A phenylalanine set among leucines on a helix marked the site examined here, on the MGS-like domain of the arginine-specific carbamoyl phosphate synthase large chain from Cutaneotrichosporon cutaneum. Nothing was tested at the bench: all structures and effects on binding were computed.

Target sequence: MKLPKANSGILLGGDITRPEMTEVAKNLINLGFSLYTYDPKVEAHINDQPYLSIKKILVPVKDKKKLREILEEHEIQTVINMARSRAATTLDEDYAARRAAVDFGIPLINNPKLAVLFTETLEKKFVKNNPIPYSEGFKPSEVGSWRDFVGEAATT

Starting binder, a three-helix protein of 67 residues: SRLEFLAALLRLFSEVSKNPSEDKDWEAFQSMARSAGRRAGLSDEQLDELDEVVDELREGVREQLRQ

The predicted pose of the binder on its target:
């Protein structure tokens, strides 16, 4: 079975010294996502791993409109930007990517351990043993308003 | 599609991660995830397993917060 093509991009970056970076990349690929990065160290590290691949994209630090177009072109659904330890190299693109996620309403995850926990749990519990059936027409944007739902759940 | 469902779960997780100790947010996550799974065509058994996945995620996040 071939994976569906739509709405499948993840922008991955941040602290490459985090062991979680490779594990998250592996889990996301196994879940069927396409991975993108602006960081040549992340690109080199992930592409050096067996069965893993990540594509390089431009994050134009000074052109927010072009950055939005690039993120939309690759259908970036989530930004995962691993928080930096003191030893890790800081990139201007890290800030630009996190800022863009906030400004454009793209989900942002920056805690390495939470990112692994979530992706590992889904990969091991759902994909391997409980294949999710295909349902035409469902979109992530159709989940509904979190704020409205939280309010109703609290009253009922 | 499967990928669209998983992307929806990522979105919900990013929201609950903003206030990870807030019990009503986790209850909302679980309820919304179950609703999304039903629309994606998951069986009742798969939806029950999804509830367990959310419980596991919630407990794992609590453990992370202790550190």
């Amino acid at each position: 079975m071939k994976l569906p093509k739509a709405n499948s991009g993840i922008l991955l970056g941040g602290d490459i010294t985090r062991p979680e970076m490779t594990e998250v990349a592996k889990n996301l690929i196994n879940l069927g996502f396409s991975l993108y990065t602006y960081d040549p160290k992340v690109e080199a590290h992930i592409n050096d791993q067996p069965y893993l691949s990540i594509k390089k994209i431009l994050v134009p630090v000074k052109d927010k409109k072009k950055l939005r177009e690039i993120l939309e072109e690759h259908e970036i659904q989530t930004v995962i930007n691993m928080a930096r330890s003191r030893a890790a190299t800081t990139l201007d693109e890290d800030y630009a990517a996190r800022r863009a996620a906030v400004d454009f309403g793209i989900p942002l995850i920056n805690n390495p351990k939470l990112a692994v926990l979530f992706t590992e749990t889904l990969e091991k519990k759902f994909v391997k043993n409980n294949p999710i059936p295909y349902s035409e027409g469902f979109k992530p944007s159709e989940v509904g308003s979190w704020r409205d739902f939280v309010g109703e759940a609290a009253t009922t | 599609s499967r990928l669209e469902f998983l992307a929806a779960l990522l979105r919900l997780f990013s929201e609950v991660s903003k206030n990870p100790s807030e019990d009503k947010d986790w209850e909302a996550f679980q309820s919304m995830a179950r609703s999304a799974g039903r629309r994606a065509g998951l069986s009742d058994e798969q939806l029950d397993e999804l509830d367990e996945v959310v419980d596991e995620l919630r407990e794992g996040v609590r453990e992370q917060l202790r550190q």

Each mutant carried substitutions in the working design, the best binder up to that point, and was compared with it.

With L10Y/A28V/G41E in place, the binder appeared in the model to fall far short of the starting design. Binder L10, on helix 1, had rested against target F33 and F118, A28 on helix 2 against target F149, and G41 lay in a loop. Tyrosine may have been too bulky between the aromatic rings, but no reliable complex emerged to test this.

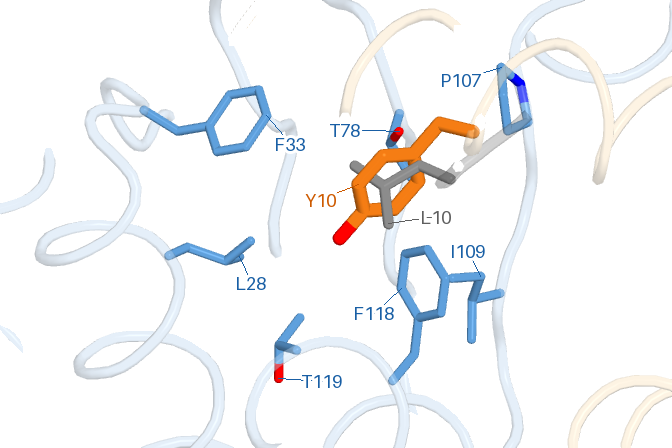
L10Y beside target F33, T78 and F118, with the old side chain in gray, the new in orange and target residues in blue. Dashes in these pictures mark polar contacts in a single prediction; the text goes by what most predictions agree on, which may be fewer bonds.

Following R2Y/S14L/R39K/L57V, the binder was expected to bind much less tightly. Binder R2 had hydrogen-bonded to the backbone of target L31, R39 to that of target S135, and L57 on helix 3 had lain against target L117, F118 and T121. The mutant could not be placed with confidence, so the fate of these contacts was unknown.

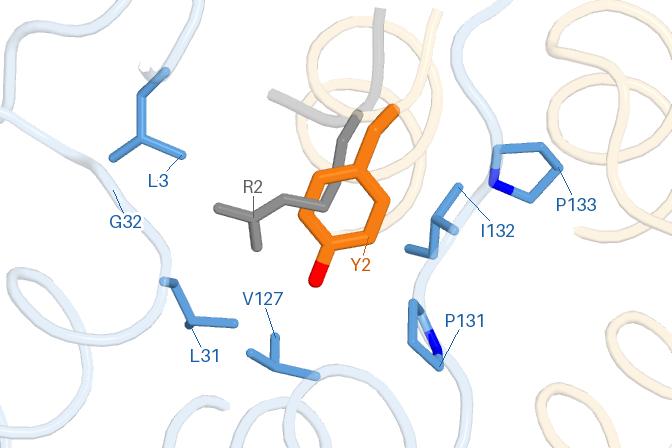
R2Y, overlaid on the earlier pose, near target L31, I132 and P133.

The binder bearing A8S/M32F/Q46I/E56R underperformed the working design in the prediction. Binder F32 exchanged target W146 for V143, and I46 gave up a hydrogen bond to the backbone of target P131. R56 put a positive charge beside target K125, replacing a salt bridge. Repulsion plausibly contributed, although binder E52 took over the pairing.

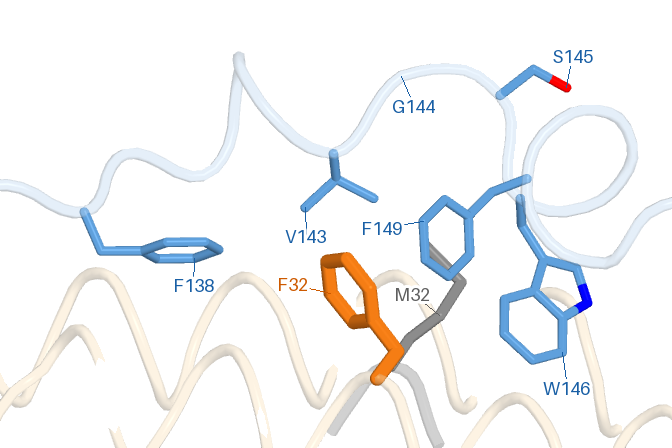
M32F near target V143, W146 and F149.

In the R2Y/R11Y/G60I variant, the modelled association was far weaker. Binder Y2 lost the arginine's hydrogen bond and lay against target V127, I132 and P133. Y11 stayed on target P107, while I60 reached target L117. These mostly nonpolar contacts did not account for so large a decline.

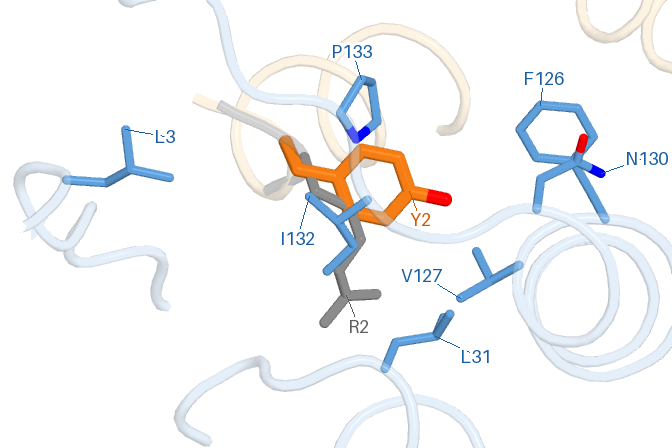
R2Y near target V127, I132 and P133.

With D25A alone, the binder was predicted to outbind the starting design, and it became the working design. The helix 2 aspartate had touched target W146, whereas alanine made no lasting contact; elsewhere, binder L6 gained target L122. Removing a charge from beside an aromatic ring, and using a residue that favors helices, may both have helped.

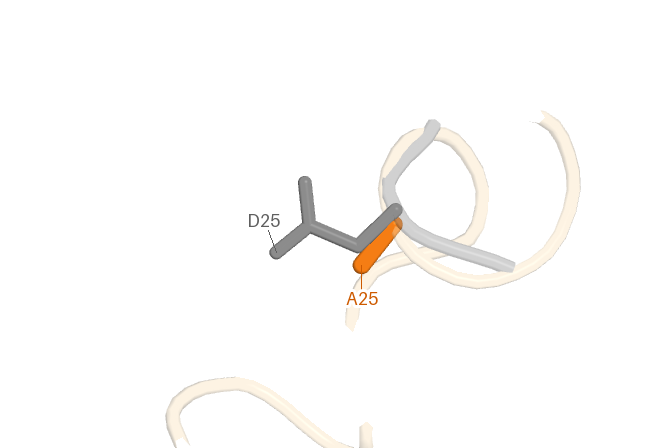
D25A, with the earlier binder overlaid on the new pose and no target residue near enough to draw.

Following V16A/L42F/Q64I, the binder was expected to bind more tightly, and all three substitutions were retained. The pose shifted, with binder position 16 out of contact both before and after. In the loop, binder F42 kept target F126 and traded I132 for N130. Binder I64 added target L117 to the glutamine's partners, K113 and L114. A nonpolar side chain probably suited these leucines, though its share of the gain was not isolated.

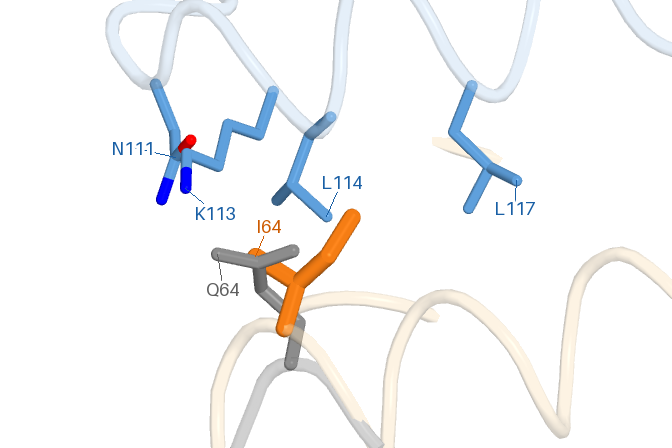
Q64I near target K113, L114 and L117, with the earlier binder overlaid on the new pose.

The binder bearing S1T/F5T/S14A was predicted to do worse than the working design. Binder F5 had rested on target F126, but threonine made no stable contact. As the binder moved, its T1 only grazed the target and its A14 met target P107 and I109, which perhaps failed to repay the lost aromatic pairing.

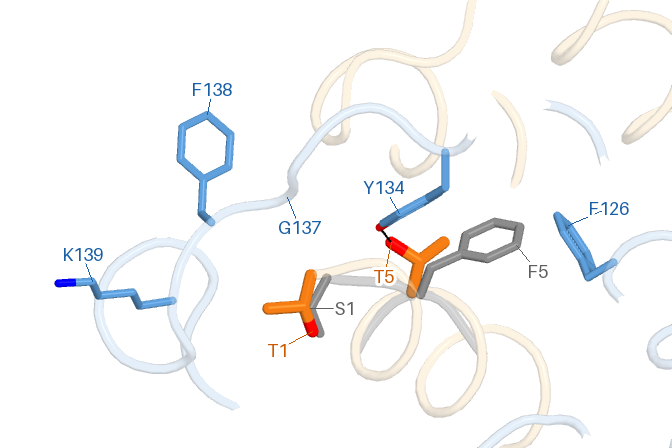
S1T and F5T near target F126, Y134 and F138.

In the A7Y/V61R/I64L variant, computed binding was much weaker. Binder position 7 left target Q77 for the target's N-terminus, P107 and F118. R61 lost the valine's contact with target L114, and L64 moved to target R98 and R99. The end of helix 3 had thus left the leucine patch, possibly because arginine suited it poorly.

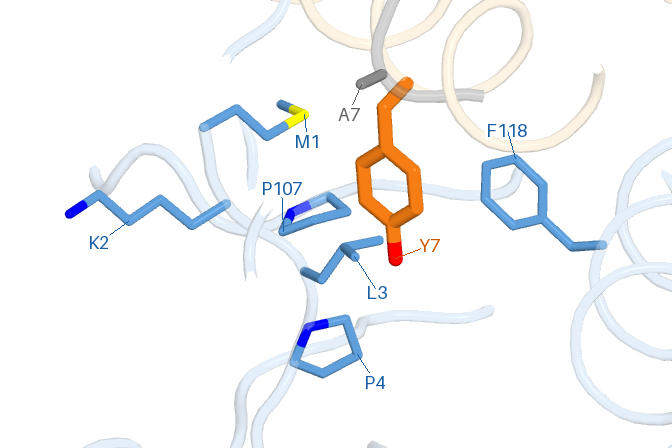
A7Y near target M1, L3, P4, P107 and F118, with the earlier binder overlaid on the new pose.

With R39F in place, the binder appeared in the model to bind far more weakly. The helix 2 arginine had no persistent partner in the working design, whereas phenylalanine found target F149. The pose changed, and binder L3 and A7 lost target F33 and Q77, respectively. The new hydrophobic group may have drawn the binder away from a better arrangement.

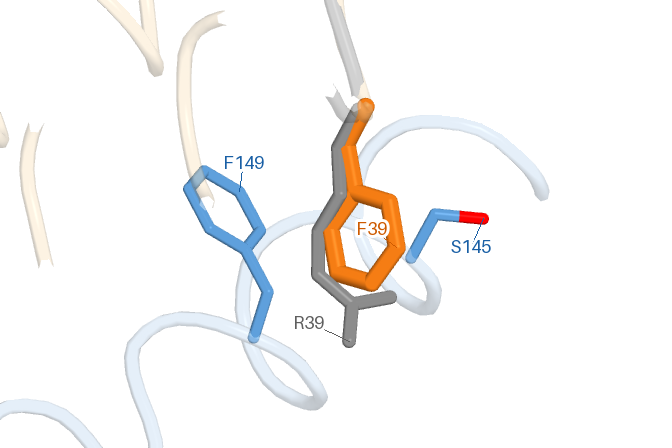
R39F near target S145 and F149, with the earlier binder overlaid on the new pose.

Following L6Y/E49F/E52G, tighter binding was predicted, and this mutant became the working design. Binder Y6 retained target L31 and F33 and extended to L122 and V127. F49, on helix 3, surrendered a hydrogen bond to target N130 but lay along K125, F126 and N129. Position 52 remained out of contact. The larger rings presumably covered more nonpolar surface.

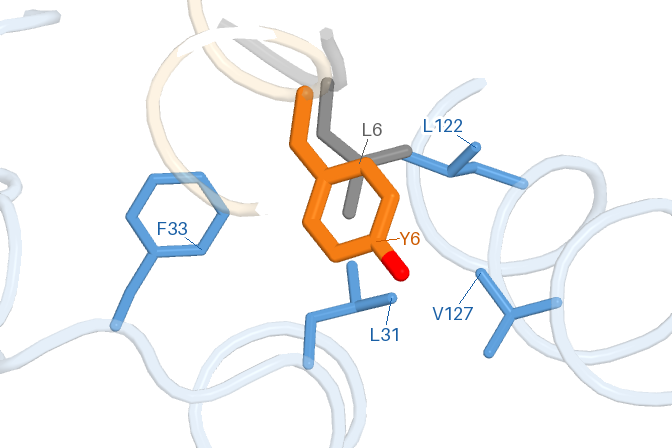
L6Y among target L31, F33, L122 and V127.

The binder bearing R2L/Y6L/L9Y fell well below the working design in the prediction. Binder L2 lost the arginine's hydrogen bond to the backbone of target P131, and L6 no longer reached target L122 or V127. Y9 touched target F118 and L122, but in a shifted pose, suggesting that a ring there did not compensate for the other changes.

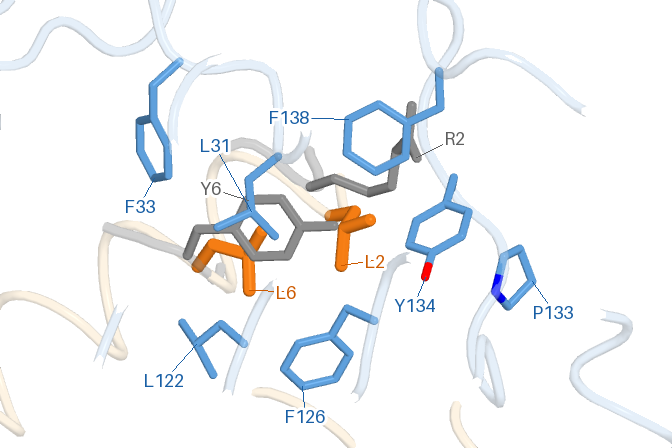
Y6L and R2L near target L31, F33, F126 and Y134.

In the Y6F variant, the predicted interaction was weaker. Phenylalanine touched the same target residues as tyrosine, yet binder R2 and Q46 lost hydrogen bonds to the backbone of target P131 and I132, while binder Q67 gained one to target K113. The hydroxyl therefore seemed to matter, although no direct partner for it was identified.

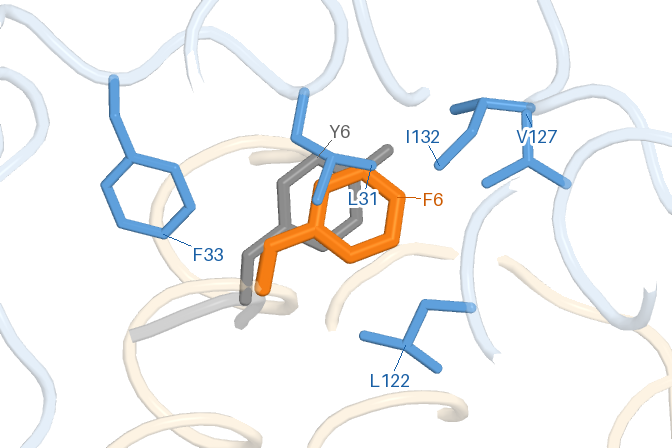
Y6F among target L31, F33, L122 and V127.

With R2M/L3M/L10A/L57F in place, the binder appeared in the model to outbind the working design, which it replaced. In an altered pose, binder M2 met target F126, and M3 kept the leucine's contacts while adding a backbone hydrogen bond to target Q77. A10 lay on target P107 and F118, and F57 on target F118, T121 and L122. A smaller residue on helix 1 and a larger one on helix 3 may have fitted jointly around target F118.

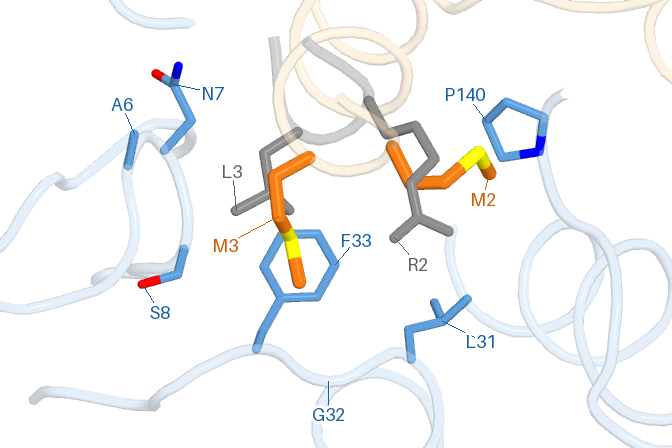
L3M and R2M near target N7, S8, G32 and F33.

Following A10L/R39E/A40M, the binder was expected to bind much less tightly. Binder L10 exchanged target P107 for T78, while E39 and M40, at previously unengaged positions, met target W146. The binder shifted, and its M2 lost target F126. As with R39F, new helix 2 contacts accompanied losses on helix 1, though the restored leucine could also have been responsible.

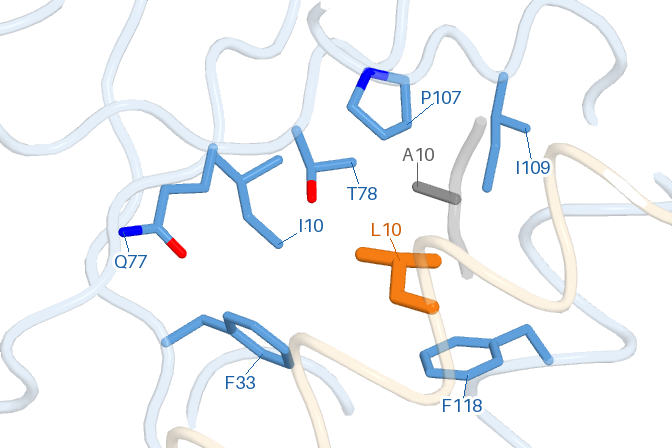
A10L near target T78, P107 and F118.

The binder bearing F5V/F13S/G41S markedly underperformed the working design in the model. Binder V5 lost target F126, S13 lost target L114 and L117, and S41 made no lasting contact. Binder M3 also slipped from target N7, S8 and G32. Removing both rings probably left too little hydrophobic surface to hold helix 1 in position.

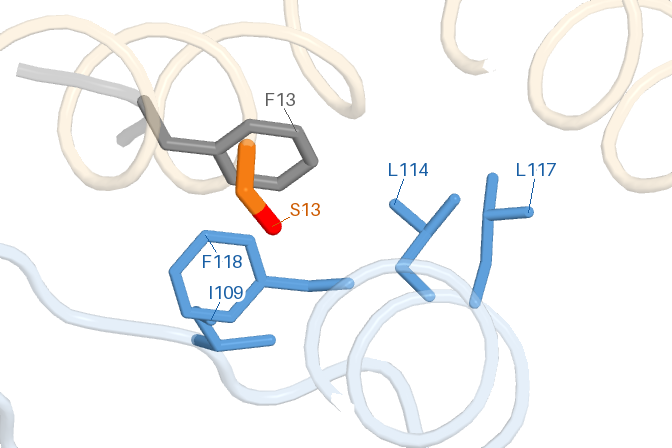
F13S near target I109, L114, L117 and F118.

In the Y6L/A7R/F49E variant, predicted binding was far weaker. The substitutions removed binder rings that had both touched target F126 and placed a long, charged side chain where alanine had met target Q77. No dependable pose was obtained, so the cause remained uncertain.

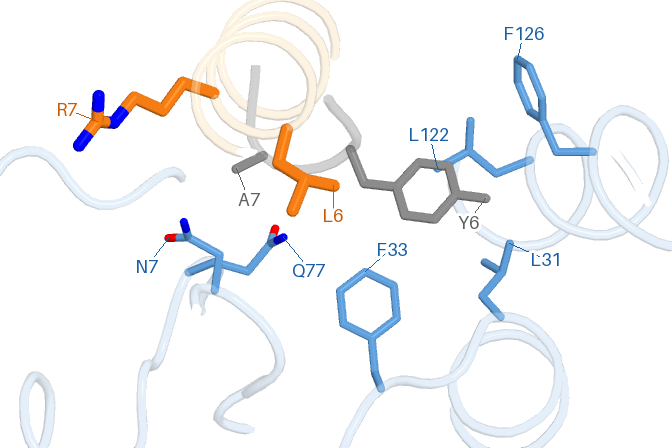
Y6L and A7R, overlaid on the earlier pose, near target L31, F33 and Q77.

The best design thus combined D25A, V16A/L42F/Q64I, L6Y/E49F/E52G and R2M/L3M/L10A/L57F. It was predicted to bind far better than the starting design, through a confidently modelled interface.

Final sequence: SMMEFYAALARLFSEASKNPSEDKAWEAFQSMARSAGRRAGFSDEQLDFLDGVVDEFREGVREILRQ

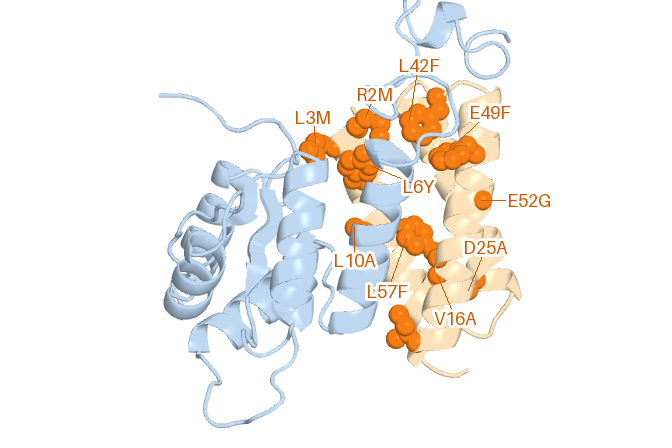
The final complex, with the target in pale blue, the binder in pale orange and side chains differing from the start as orange spheres.

Overall, the predictions favored a largely hydrophobic face built from helices 1 and 3. Target F126 was surrounded by binder M2, F5, Y6, F42, F49 and V53, and target F118 by binder L9, A10, F13 and F57. Binder M3 covered target G32 and F33, nonpolar residues at binder positions 61, 64 and 65 covered target L114, and binder E56 supplied an acid for target K125. Single substitutions supported tyrosine over phenylalanine at binder position 6, alanine over aspartate at 25, and avoiding phenylalanine at 39. More tentatively, since the other changes came in groups, the predictions favored small side chains at binder positions 7 and 10 and aromatic rings at 5, 13, 49 and 57. They argued against positive charge at 56 or 61, and against extending helix 2 contacts toward target W146 and F149.